User: What is the target, and where does the nanobody sit?

Advisor: It is a DUF2288 domain-containing protein from Pseudomonadota. The modelled site spans helices, strands and loops, mixing hydrophobic side chains with charged ones. Every structure and outcome here is computed, and none is measured.

User: Here are the sequences, numbered sequentially along each chain rather than by an antibody scheme.

Target: MTNDDKKTNDIDALRANINNEAAQINWKELERLFAGGWLIYVSSDKNLLDVAIAFTLDNKAEVSQWLTSGEVTKVSVEQAKQWHEQNTVFWSTVVKPWVLIQPLKDSNEDTEQNKSIH

Starting nanobody: QVQLVESGGGLVQAGGSLRLSCAASGFTSSNYIMAWYRQAPGKEREWVAAIDSDGTVTRYADSVKGRFTISRDNAKNTVYLQMNSLKPEDTAVYYCNVDDLGRIRSLRSYWGQGTQVTVSA

A model of the two together, with the target as the first chain:
């Protein structure tokens, strides 16, 4: 097994761990984390696991780019109010001390990827 | 078996200071958020300040920034809220809170009994 094969296997293992630790959590259970500024919104255009890996590996360039583009942001007061009214459900995962959240889509076909269990 | 015990509340004149303590025990997780909330009569409980388990990230509500300081003593597993320049509108019951982030699937929240802070004009 080469060093490149080991790096690929390590990243695959990290992705699997993040996916296994991810869970669907409703907004009511996340509200306290919003109050303290611990929640990070991930746009539906991004893969939640890819974002979590970048945070875990401290990929400052990618994370900074996403923060600038708005694909990854702190949760706004307007988002929180909307989600409180709807009790929206999120795929959620922890990258200490942050909790990354991505809303479930209305489409059931898109939701299958978000409901995968590995 | 997680226990949170607040202390340090009391009556103080406007402009005065108080220091609240929250002693925590029974945690097995190394990833959690400790926070202070407060609730004035007839109002909803509101978040005041938070600190992560390592003490490296602190957060404050705008209404208390510059006046309140959250800190922790790692050896005692105790969090403090230093409240300076107190105002009558700071009058409330103050609650210690812990959100255990060890497993997001079973996100658990723990609360103390609260300690009364009363600020007289």
């Amino acid at each position: 097994m080469t060093n490149d094969d080991k790096k690929t296997n390590d990243i695959d293992a990290l992705r699997a761990n993040i996916n296994n630790e991810a869970a669907q959590i409703n907004w009511k259970e996340l509200e306290r984390l919003f109050a303290g500024g611990w929640l990070i919104y991930v746009s539906s255009d991004k893969n939640l696991l890819d974002v979590a890996i970048a945070f875990t590996l401290d990929n400052k360039a990618e994370v900074s780019q996403w923060l600038t583009s708005g694909e990854v942001t702190k949760v706004s007061v307007e988002q929180a109010k909307q989600w409180h009214e709807q009790n929206t459900v999120f795929w959620s995962t922890v990258v200490k001390p942050w909790v990354l959240i991505q809303p479930l889509k209305d489409s059931n076909e898109d939701t299958e990827q978000n409901k995968s269990i590995h | 078996q997680v226990q949170l015990v607040e202390s340090g509340g009391g009556l103080v004149q406007a402009g005065g200071s108080l220091r609240l303590s929250c002693a925590a025990s029974g945690f097995t997780s190394s990833n959690y958020i400790m926070a202070w909330y407060r609730q004035a009569p007839g109002k909803e409980r509101e978040w005041v300040a938070a600190i992560d388990s390592d003490g490296t990230v602190t957060r404050y509500a705008d209404s208390v920034k510059g006046r309140f300081t959250i800190s922790r003593d790692n050896a005692k597993n105790t969090v403090y809220l230093q409240m300076n320049s107190l105002k009558p509108e700071d009058t409330a019951v103050y609650y210690c809170n812990v959100d255990d982030l060890g497993r997001i699937r079973s996100l658990r929240s723990y609360w103390g009994q609260g300690t009364q802070v009363t600020v007289s004009a």

Each variant mutates the parent, the best nanobody so far. Would glutamate in place of Ile104, with methionine in place of Ser109, be considered affinity-maturing?

Advisor: Ile104 rests on target Ser92 and Val94, and Ser109 hydrogen-bonds to target Arg32. No, predicted affinity erodes sharply. No reliable pose emerges. A charge may be unwelcome on that largely nonpolar patch, and methionine cannot replace serine's hydroxyl.

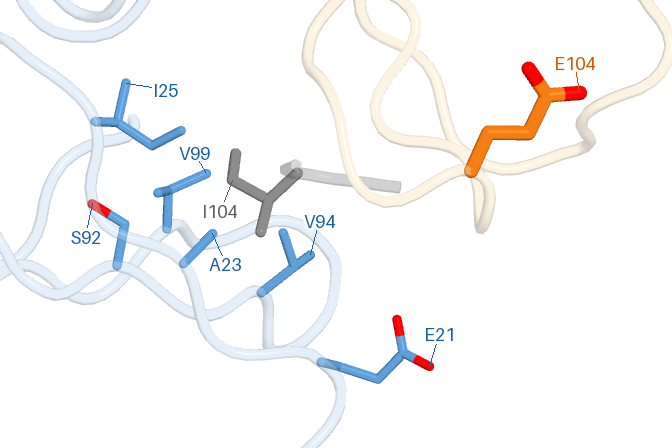
Glutamate in place of Ile104, overlaid on the parent's pose near target Ser92 and Val94, with the old side chain gray, the new orange and target residues blue. Only one of the repeated predictions is pictured each time, with dashes for its possible hydrogen bonds; only those that persist from model to model count as bonds in the text.

User: What's the likely effect of leucine in place of Val57 and phenylalanine in place of Ile104?

Advisor: Val57 touches target Trp38, and Ile104 target Ser92 and Val94. Likely a loss in predicted binding. Leucine adds target Pro97 and phenylalanine adds target Ile25, Thr93 and Val99, but binder Tyr37 leaves target Arg32. The extra bulk may shift the fit.

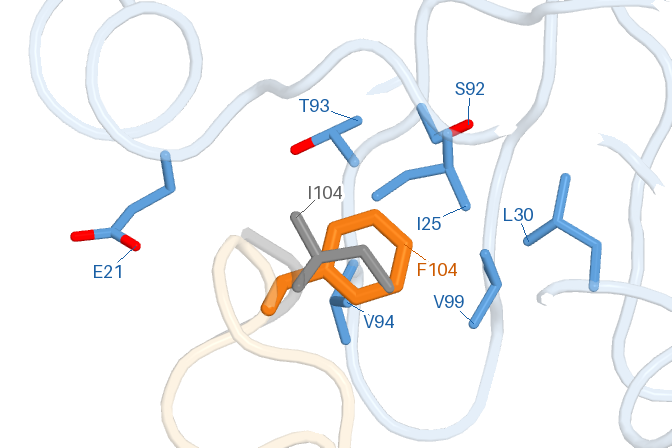
Phenylalanine in place of Ile104, near target Ile25, Val94 and Val99.

User: With tyrosine in place of Ser30 and lysine in place of Arg103, is binding worse than the parent's?

Advisor: Ser30's backbone hydrogen-bonds to target Lys96, and Arg103 forms a salt bridge with target Glu21. No, it is predicted to be equivalent. Tyrosine only grazes target Lys96 and the new lysine finds no steady partner, so both original contacts seem dispensable. The parent stays.

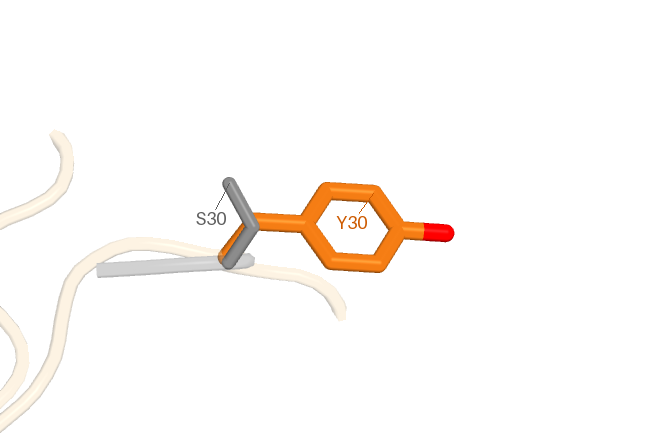
Tyrosine in place of Ser30, with no target residue close enough to draw.

User: Is glutamate in place of Ser30, with tyrosine in place of Asp99, an upgrade or a downgrade?

Advisor: Ser30 has that backbone bond, while Asp99 pairs with target Arg32 and touches target Leu33. A large predicted downgrade. The nanobody cannot be placed with confidence. Losing the salt bridge is a plausible cause, though the glutamate may contribute.

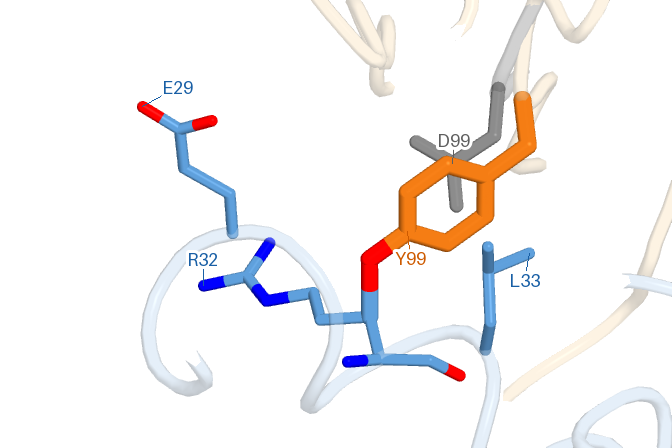
Tyrosine in place of Asp99, near target Arg32 and Leu33.

User: Is leucine in place of Ile33, with glutamate in place of Ile104, an upgrade over the parent?

Advisor: Ile33 lies against target Trp38, and Ile104 against target Ser92 and Val94. No, it's a steep predicted downgrade, with no dependable pose. Both variants carrying this glutamate fare badly, which casts suspicion on it without isolating it.

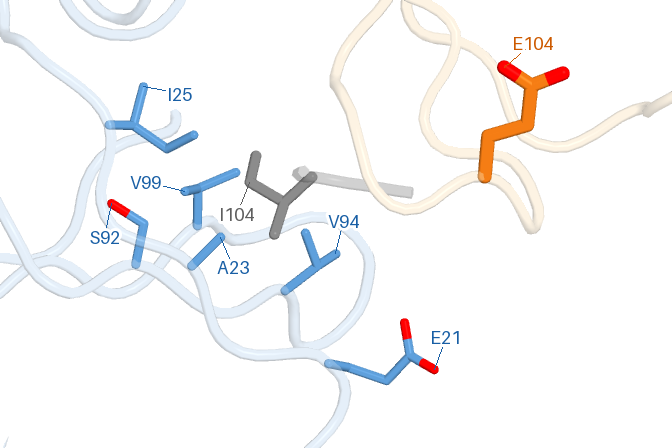
Glutamate in place of Ile104, overlaid on the parent's pose near target Ile25, Ser92 and Val94.

User: Do methionine in place of Ile51 and aspartate in place of Arg59 make the binder stickier?

Advisor: Ile51 skims target Trp38. Arg59 contacts target Gly36 and Trp38, hydrogen-bonding to the glycine's backbone. No, it is modelled as less sticky. Methionine stays peripheral, aspartate hardly reaches target Gly36, and binder Leu107 loses target Glu29. Aspartate's charge should suit nearby target Lys74, so arginine's reach and hydrogen bonding may matter more.

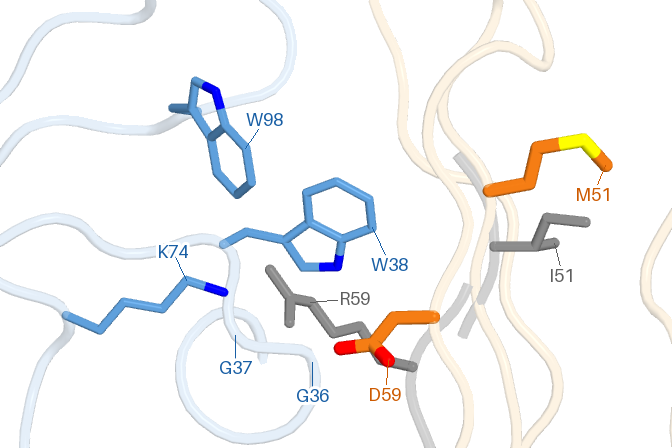
Aspartate in place of Arg59 and methionine in place of Ile51, near target Gly36, Trp38 and Lys74.

User: Would valine in place of Ile33 and asparagine in place of Ser106 mature affinity?

Advisor: Ile33 meets target Trp38, and Ser106 has no stable partner. Yes, predicted affinity matures, and this becomes the parent. Valine keeps the tryptophan contact, asparagine stays free, and binder Leu107 loses target Glu29. The smaller valine may fit the ring better, but the contacts don't settle which mutation helps.

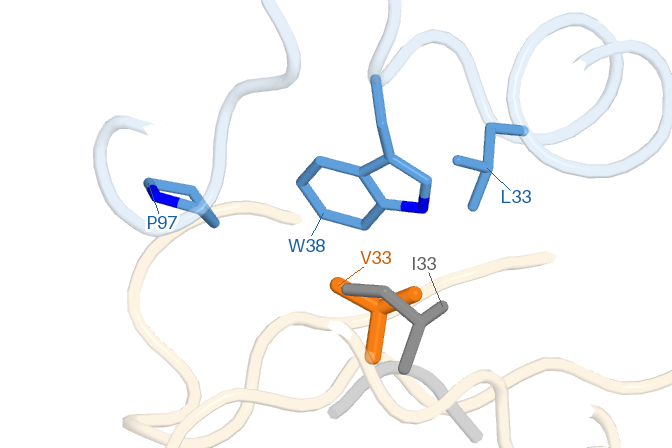
Valine in place of Ile33, near target Leu33, Trp38 and Pro97.

User: What's the likely effect of tyrosine in place of Asn31 and aspartate in place of Val33?

Advisor: Asn31 leans on target Lys96, and Val33 on target Trp38. Likely a large loss in computed binding. The pose becomes uncertain, perhaps because burying a carboxylate against tryptophan is costly.

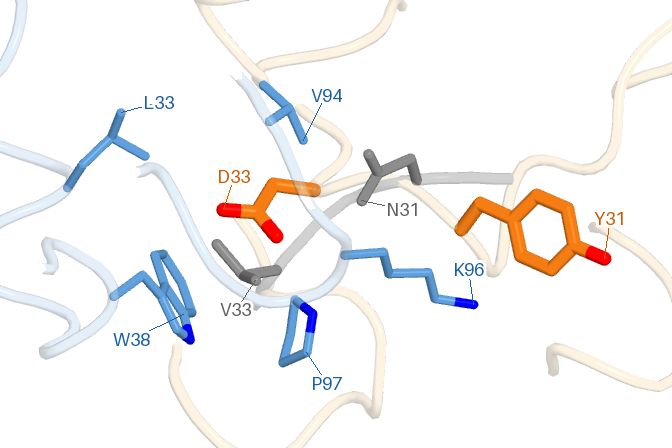
Aspartate in place of Val33 and tyrosine in place of Asn31, near target Trp38 and Lys96.

User: Is the variant with isoleucine in place of Val33 and proline in place of Asp52 worse than the parent?

Advisor: Both existing residues touch target Trp38, and Asp52 also meets target Pro97. Yes, it is predicted to be worse. Those contacts persist and neighbors gain some, while binder Leu101 loses target Val99. Undoing the valine may hurt, or proline may strain CDR2.

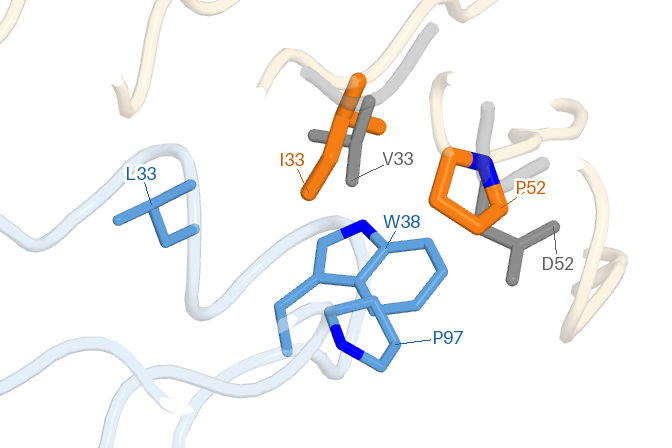
Isoleucine in place of Val33 and proline in place of Asp52, near target Trp38 and Pro97.

User: Is tyrosine in place of Asn31, with glycine in place of Arg105, an upgrade or a downgrade?

Advisor: Asn31 contacts target Lys96. Arg105 hydrogen-bonds to the target backbone at Asn20 and Ala22 and touches target Ala23. A predicted upgrade, and both mutations carry forward. Tyrosine spans target Val94 and Lys96, while glycine gives up the hydrogen bonds. Binder Leu107 takes over from Ile104 at target Ile25, and binder Ser30 and Asp52 lose target Lys96 and Pro97, respectively. Broader aromatic packing or a more flexible CDR3 could outweigh those losses.

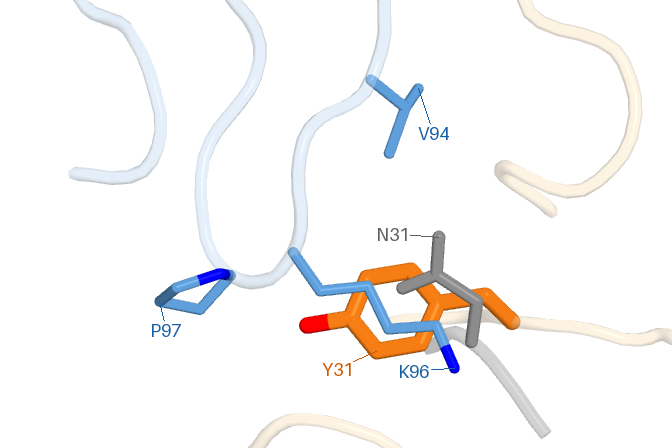
Tyrosine in place of Asn31, near target Val94 and Lys96.

User: Is methionine in place of Ile51, with glutamate in place of Gly102, an upgrade over this parent?

Advisor: Ile51 only brushes target Trp38, as Gly102 does target Glu21. Yes, it's a predicted upgrade, and the new parent. Both replacements remain just as marginal, so the contacts don't explain the gain. It does suggest that aspartate at binder position 59 caused the earlier loss involving this methionine.

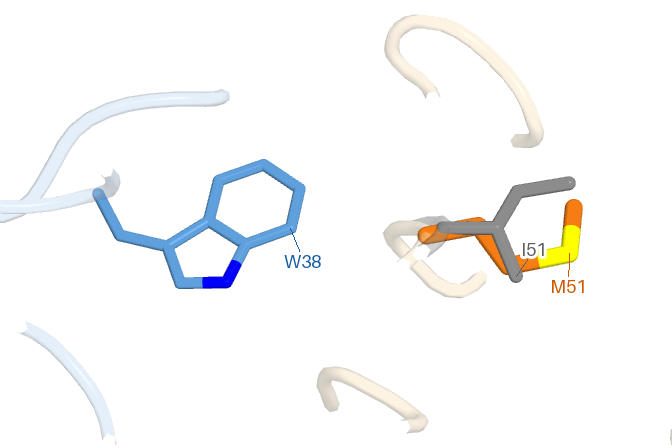
Methionine in place of Ile51, near target Trp38.

User: Do phenylalanine in place of Tyr31 and tyrosine in place of Asp99 make it stickier?

Advisor: Tyr31 covers target Val94 and Lys96, and Asp99 pairs with target Arg32. No, it is predicted to be far less sticky, with no trustworthy pose. Tyrosine at 99 again accompanies a collapse, suggesting that the target arginine needs its acidic partner.

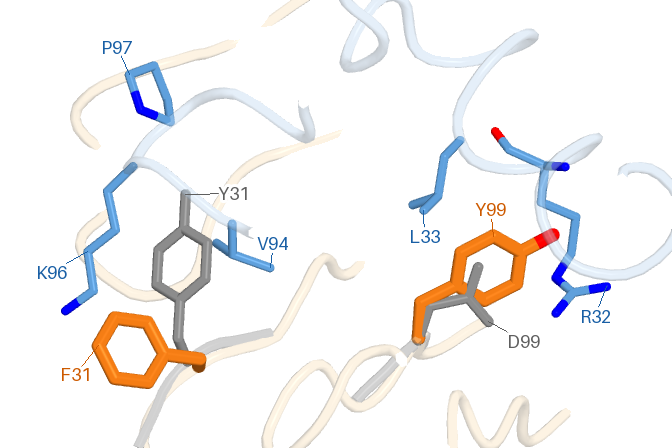
Tyrosine in place of Asp99 and phenylalanine in place of Tyr31, overlaid on the parent's pose near target Arg32 and Lys96.

User: Would histidine in place of Asp54 and phenylalanine in place of Leu101 count as affinity-maturing?

Advisor: Asp54 forms a salt bridge with target Lys96, and Leu101 sits against target Leu33. No, expected affinity erodes severely. The placement is unresolved. Removing the charge pair, crowding the leucine's space, or both could be responsible.

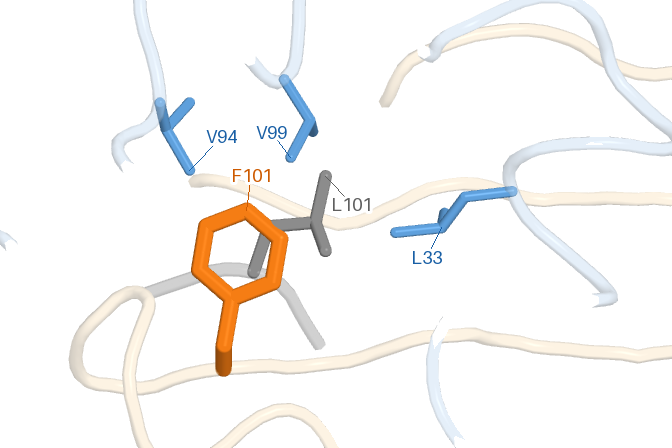
Phenylalanine in place of Leu101, overlaid on the parent's pose near target Leu33, Val94 and Val99.

User: What's the likely effect of methionine in place of Arg59 and isoleucine in place of Leu101?

Advisor: Arg59 now hydrogen-bonds to the target backbone at Gly36 and Gly37, and Leu101 touches target Leu33. Likely a loss in modelled binding. Methionine lies against target Gly37, Trp38 and Trp98, isoleucine keeps target Leu33, and binder Ile104 gains target Val99. The added packing may not repay the lost hydrogen bonds, though isoleucine's branching could also matter.

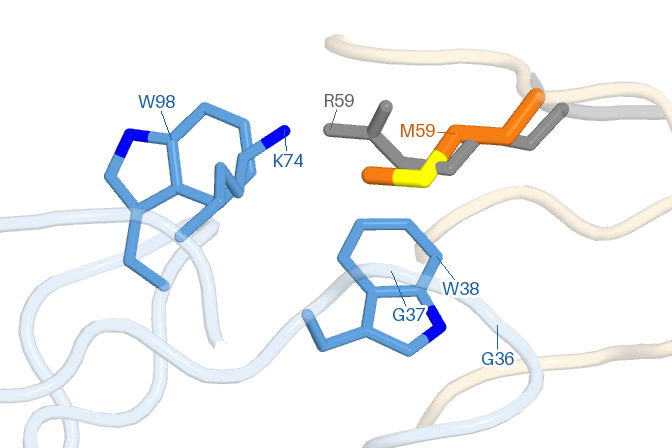
Methionine in place of Arg59, near target Gly37, Trp38 and Trp98.

User: With valine in place of Met51 and glutamine in place of Ser109, is binding worse?

Advisor: Met51 scarcely meets target Trp38, and Ser109 hydrogen-bonds to target Arg32. Yes, predicted binding is worse. Valine remains marginal. Glutamine keeps the bond and presses against the arginine, which loses its contact with binder Trp111. The longer side chain may displace that tryptophan, or the methionine may be missed.

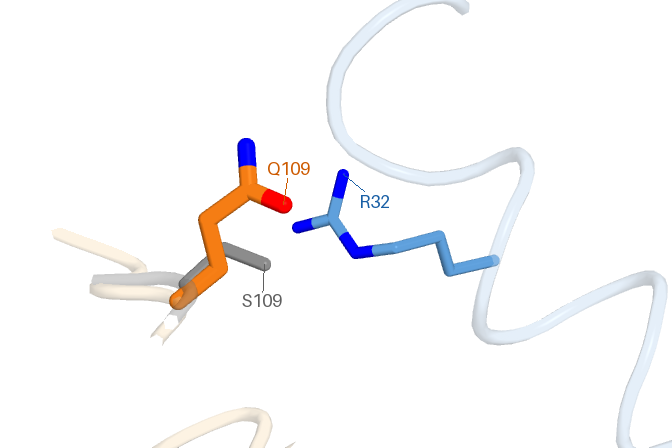
Glutamine in place of Ser109, near target Arg32.

User: Is phenylalanine in place of Ser30, with proline in place of Ile104, an upgrade or a downgrade?

Advisor: Ser30 now just grazes target Lys96, while Ile104 rests on target Ser92 and Val94. A large predicted downgrade. Phenylalanine adds no firm contact, and proline retains only target Val94. Proline probably fills the patch poorly and may distort CDR3.

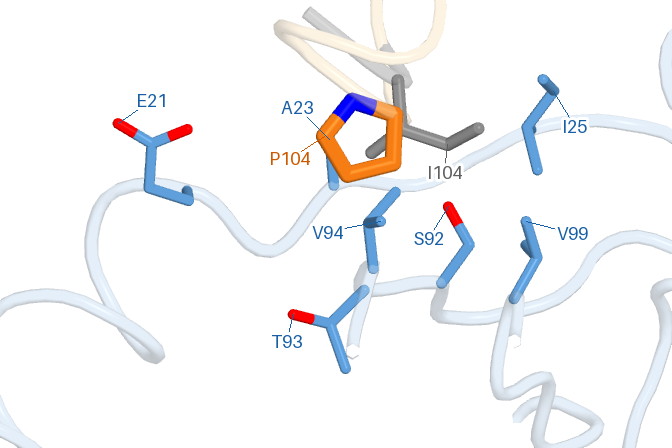
Proline in place of Ile104, near target Ser92 and Val94.

User: Is methionine in place of Tyr31, with glutamate in place of Asp52, an upgrade?

Advisor: Tyr31 lies across target Val94 and Lys96, and Asp52 against target Trp38. No, it's a predicted downgrade. Those contacts survive, and glutamate takes target Pro97 from binder Val57. Target Lys96 gains hydrogen bonds from binder Ser30 and Ser53 but loses its salt bridge with binder Asp54, possibly a poor trade.

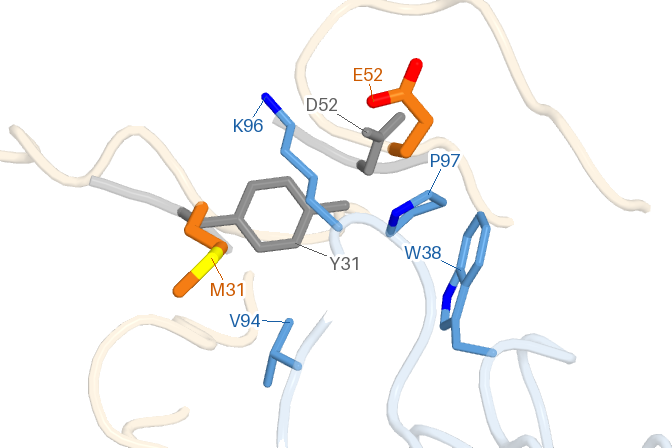
Methionine in place of Tyr31 and glutamate in place of Asp52, near target Trp38, Lys96 and Pro97.

User: Do glutamine in place of Glu102 and threonine in place of Leu107 make it stickier?

Advisor: Glu102 skims target Glu21, and Leu107 nestles against target Ile25. No, it is expected to be less sticky. Glutamine has no lasting contact, threonine hardly reaches target Ile25 or Glu29, and binder Arg59 loses its bond to target Gly36. Reduced hydrophobic contact is one plausible cause.

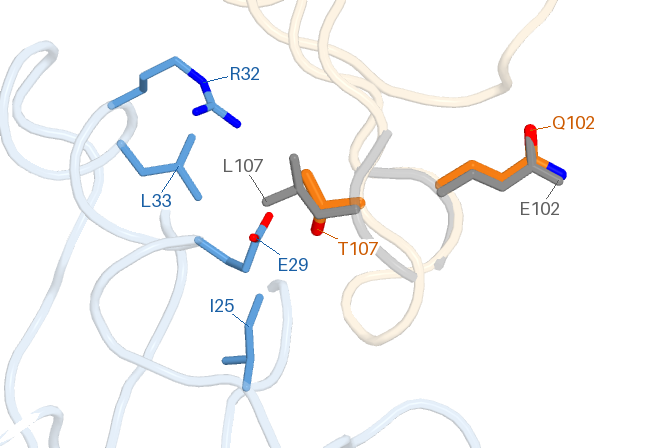
Threonine in place of Leu107 and glutamine in place of Glu102, near target Ile25 and Glu29.

User: Would arginine in place of Ser30 and valine in place of Ile104 mature affinity?

Advisor: Ser30 brushes target Lys96, and Ile104 contacts target Ser92 and Val94. No, predicted affinity erodes greatly. The replacements keep the same partners, so the contacts don't explain it. Valine may underfill the patch, or arginine may repel the target lysine.

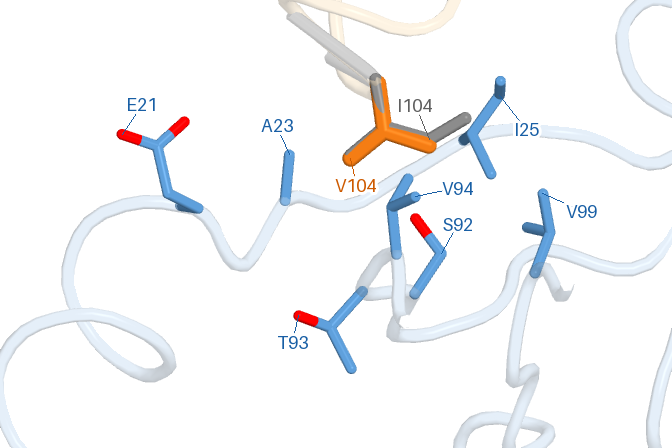
Valine in place of Ile104, near target Ser92 and Val94.

User: Which design comes out best overall?

Advisor: The one carrying Tyr31, Val33, Met51, Glu102, Gly105 and Asn106. It is predicted to bind far better than the start, with a confidently modelled interface.

Its sequence is: QVQLVESGGGLVQAGGSLRLSCAASGFTSSYYVMAWYRQAPGKEREWVAAMDSDGTVTRYADSVKGRFTISRDNAKNTVYLQMNSLKPEDTAVYYCNVDDLERIGNLRSYWGQGTQVTVSA

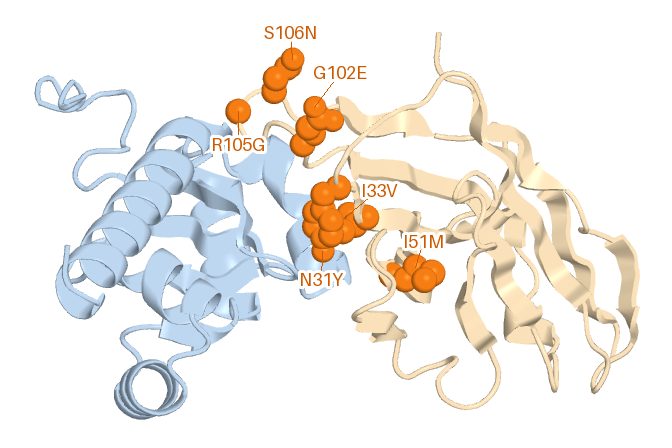
The whole final complex, with the target pale blue, the binder pale orange and side chains that differ from the start as orange spheres.

User: What does this target want from a binder?

Advisor: The predictions favor closely fitted packing: binder Val33 and Val57 on target Trp38, binder Tyr31 across target Val94 and Lys96, and binder Trp47 on target Ala35 and Gly36. In CDR3, they favor Leu101, Ile104 and Leu107 against target Leu33, Val94 and Ile25, respectively.

They also favor keeping specific polar partners. Target Arg32 takes the binder's acidic Asp99, small Ser109 and aromatic Trp111. Target Lys96 pairs with binder Asp54, and the target backbone at Gly36 and Gly37 accepts hydrogen bonds from the binder's long Arg59. Binder Arg103 and Arg105 appear replaceable, while Met51 and Glu102 help as a pair despite little contact.

Because the mutations come in pairs, each individual preference is an inference. With that limit, the predictions favor avoiding negative charge at binder positions 33 and 104, aromatic bulk at 99 and 101, and loss of the side chains at 54 and 59. They most consistently favor keeping binder Ile104, since every variant replacing it fares worse, even one that touches more of the target.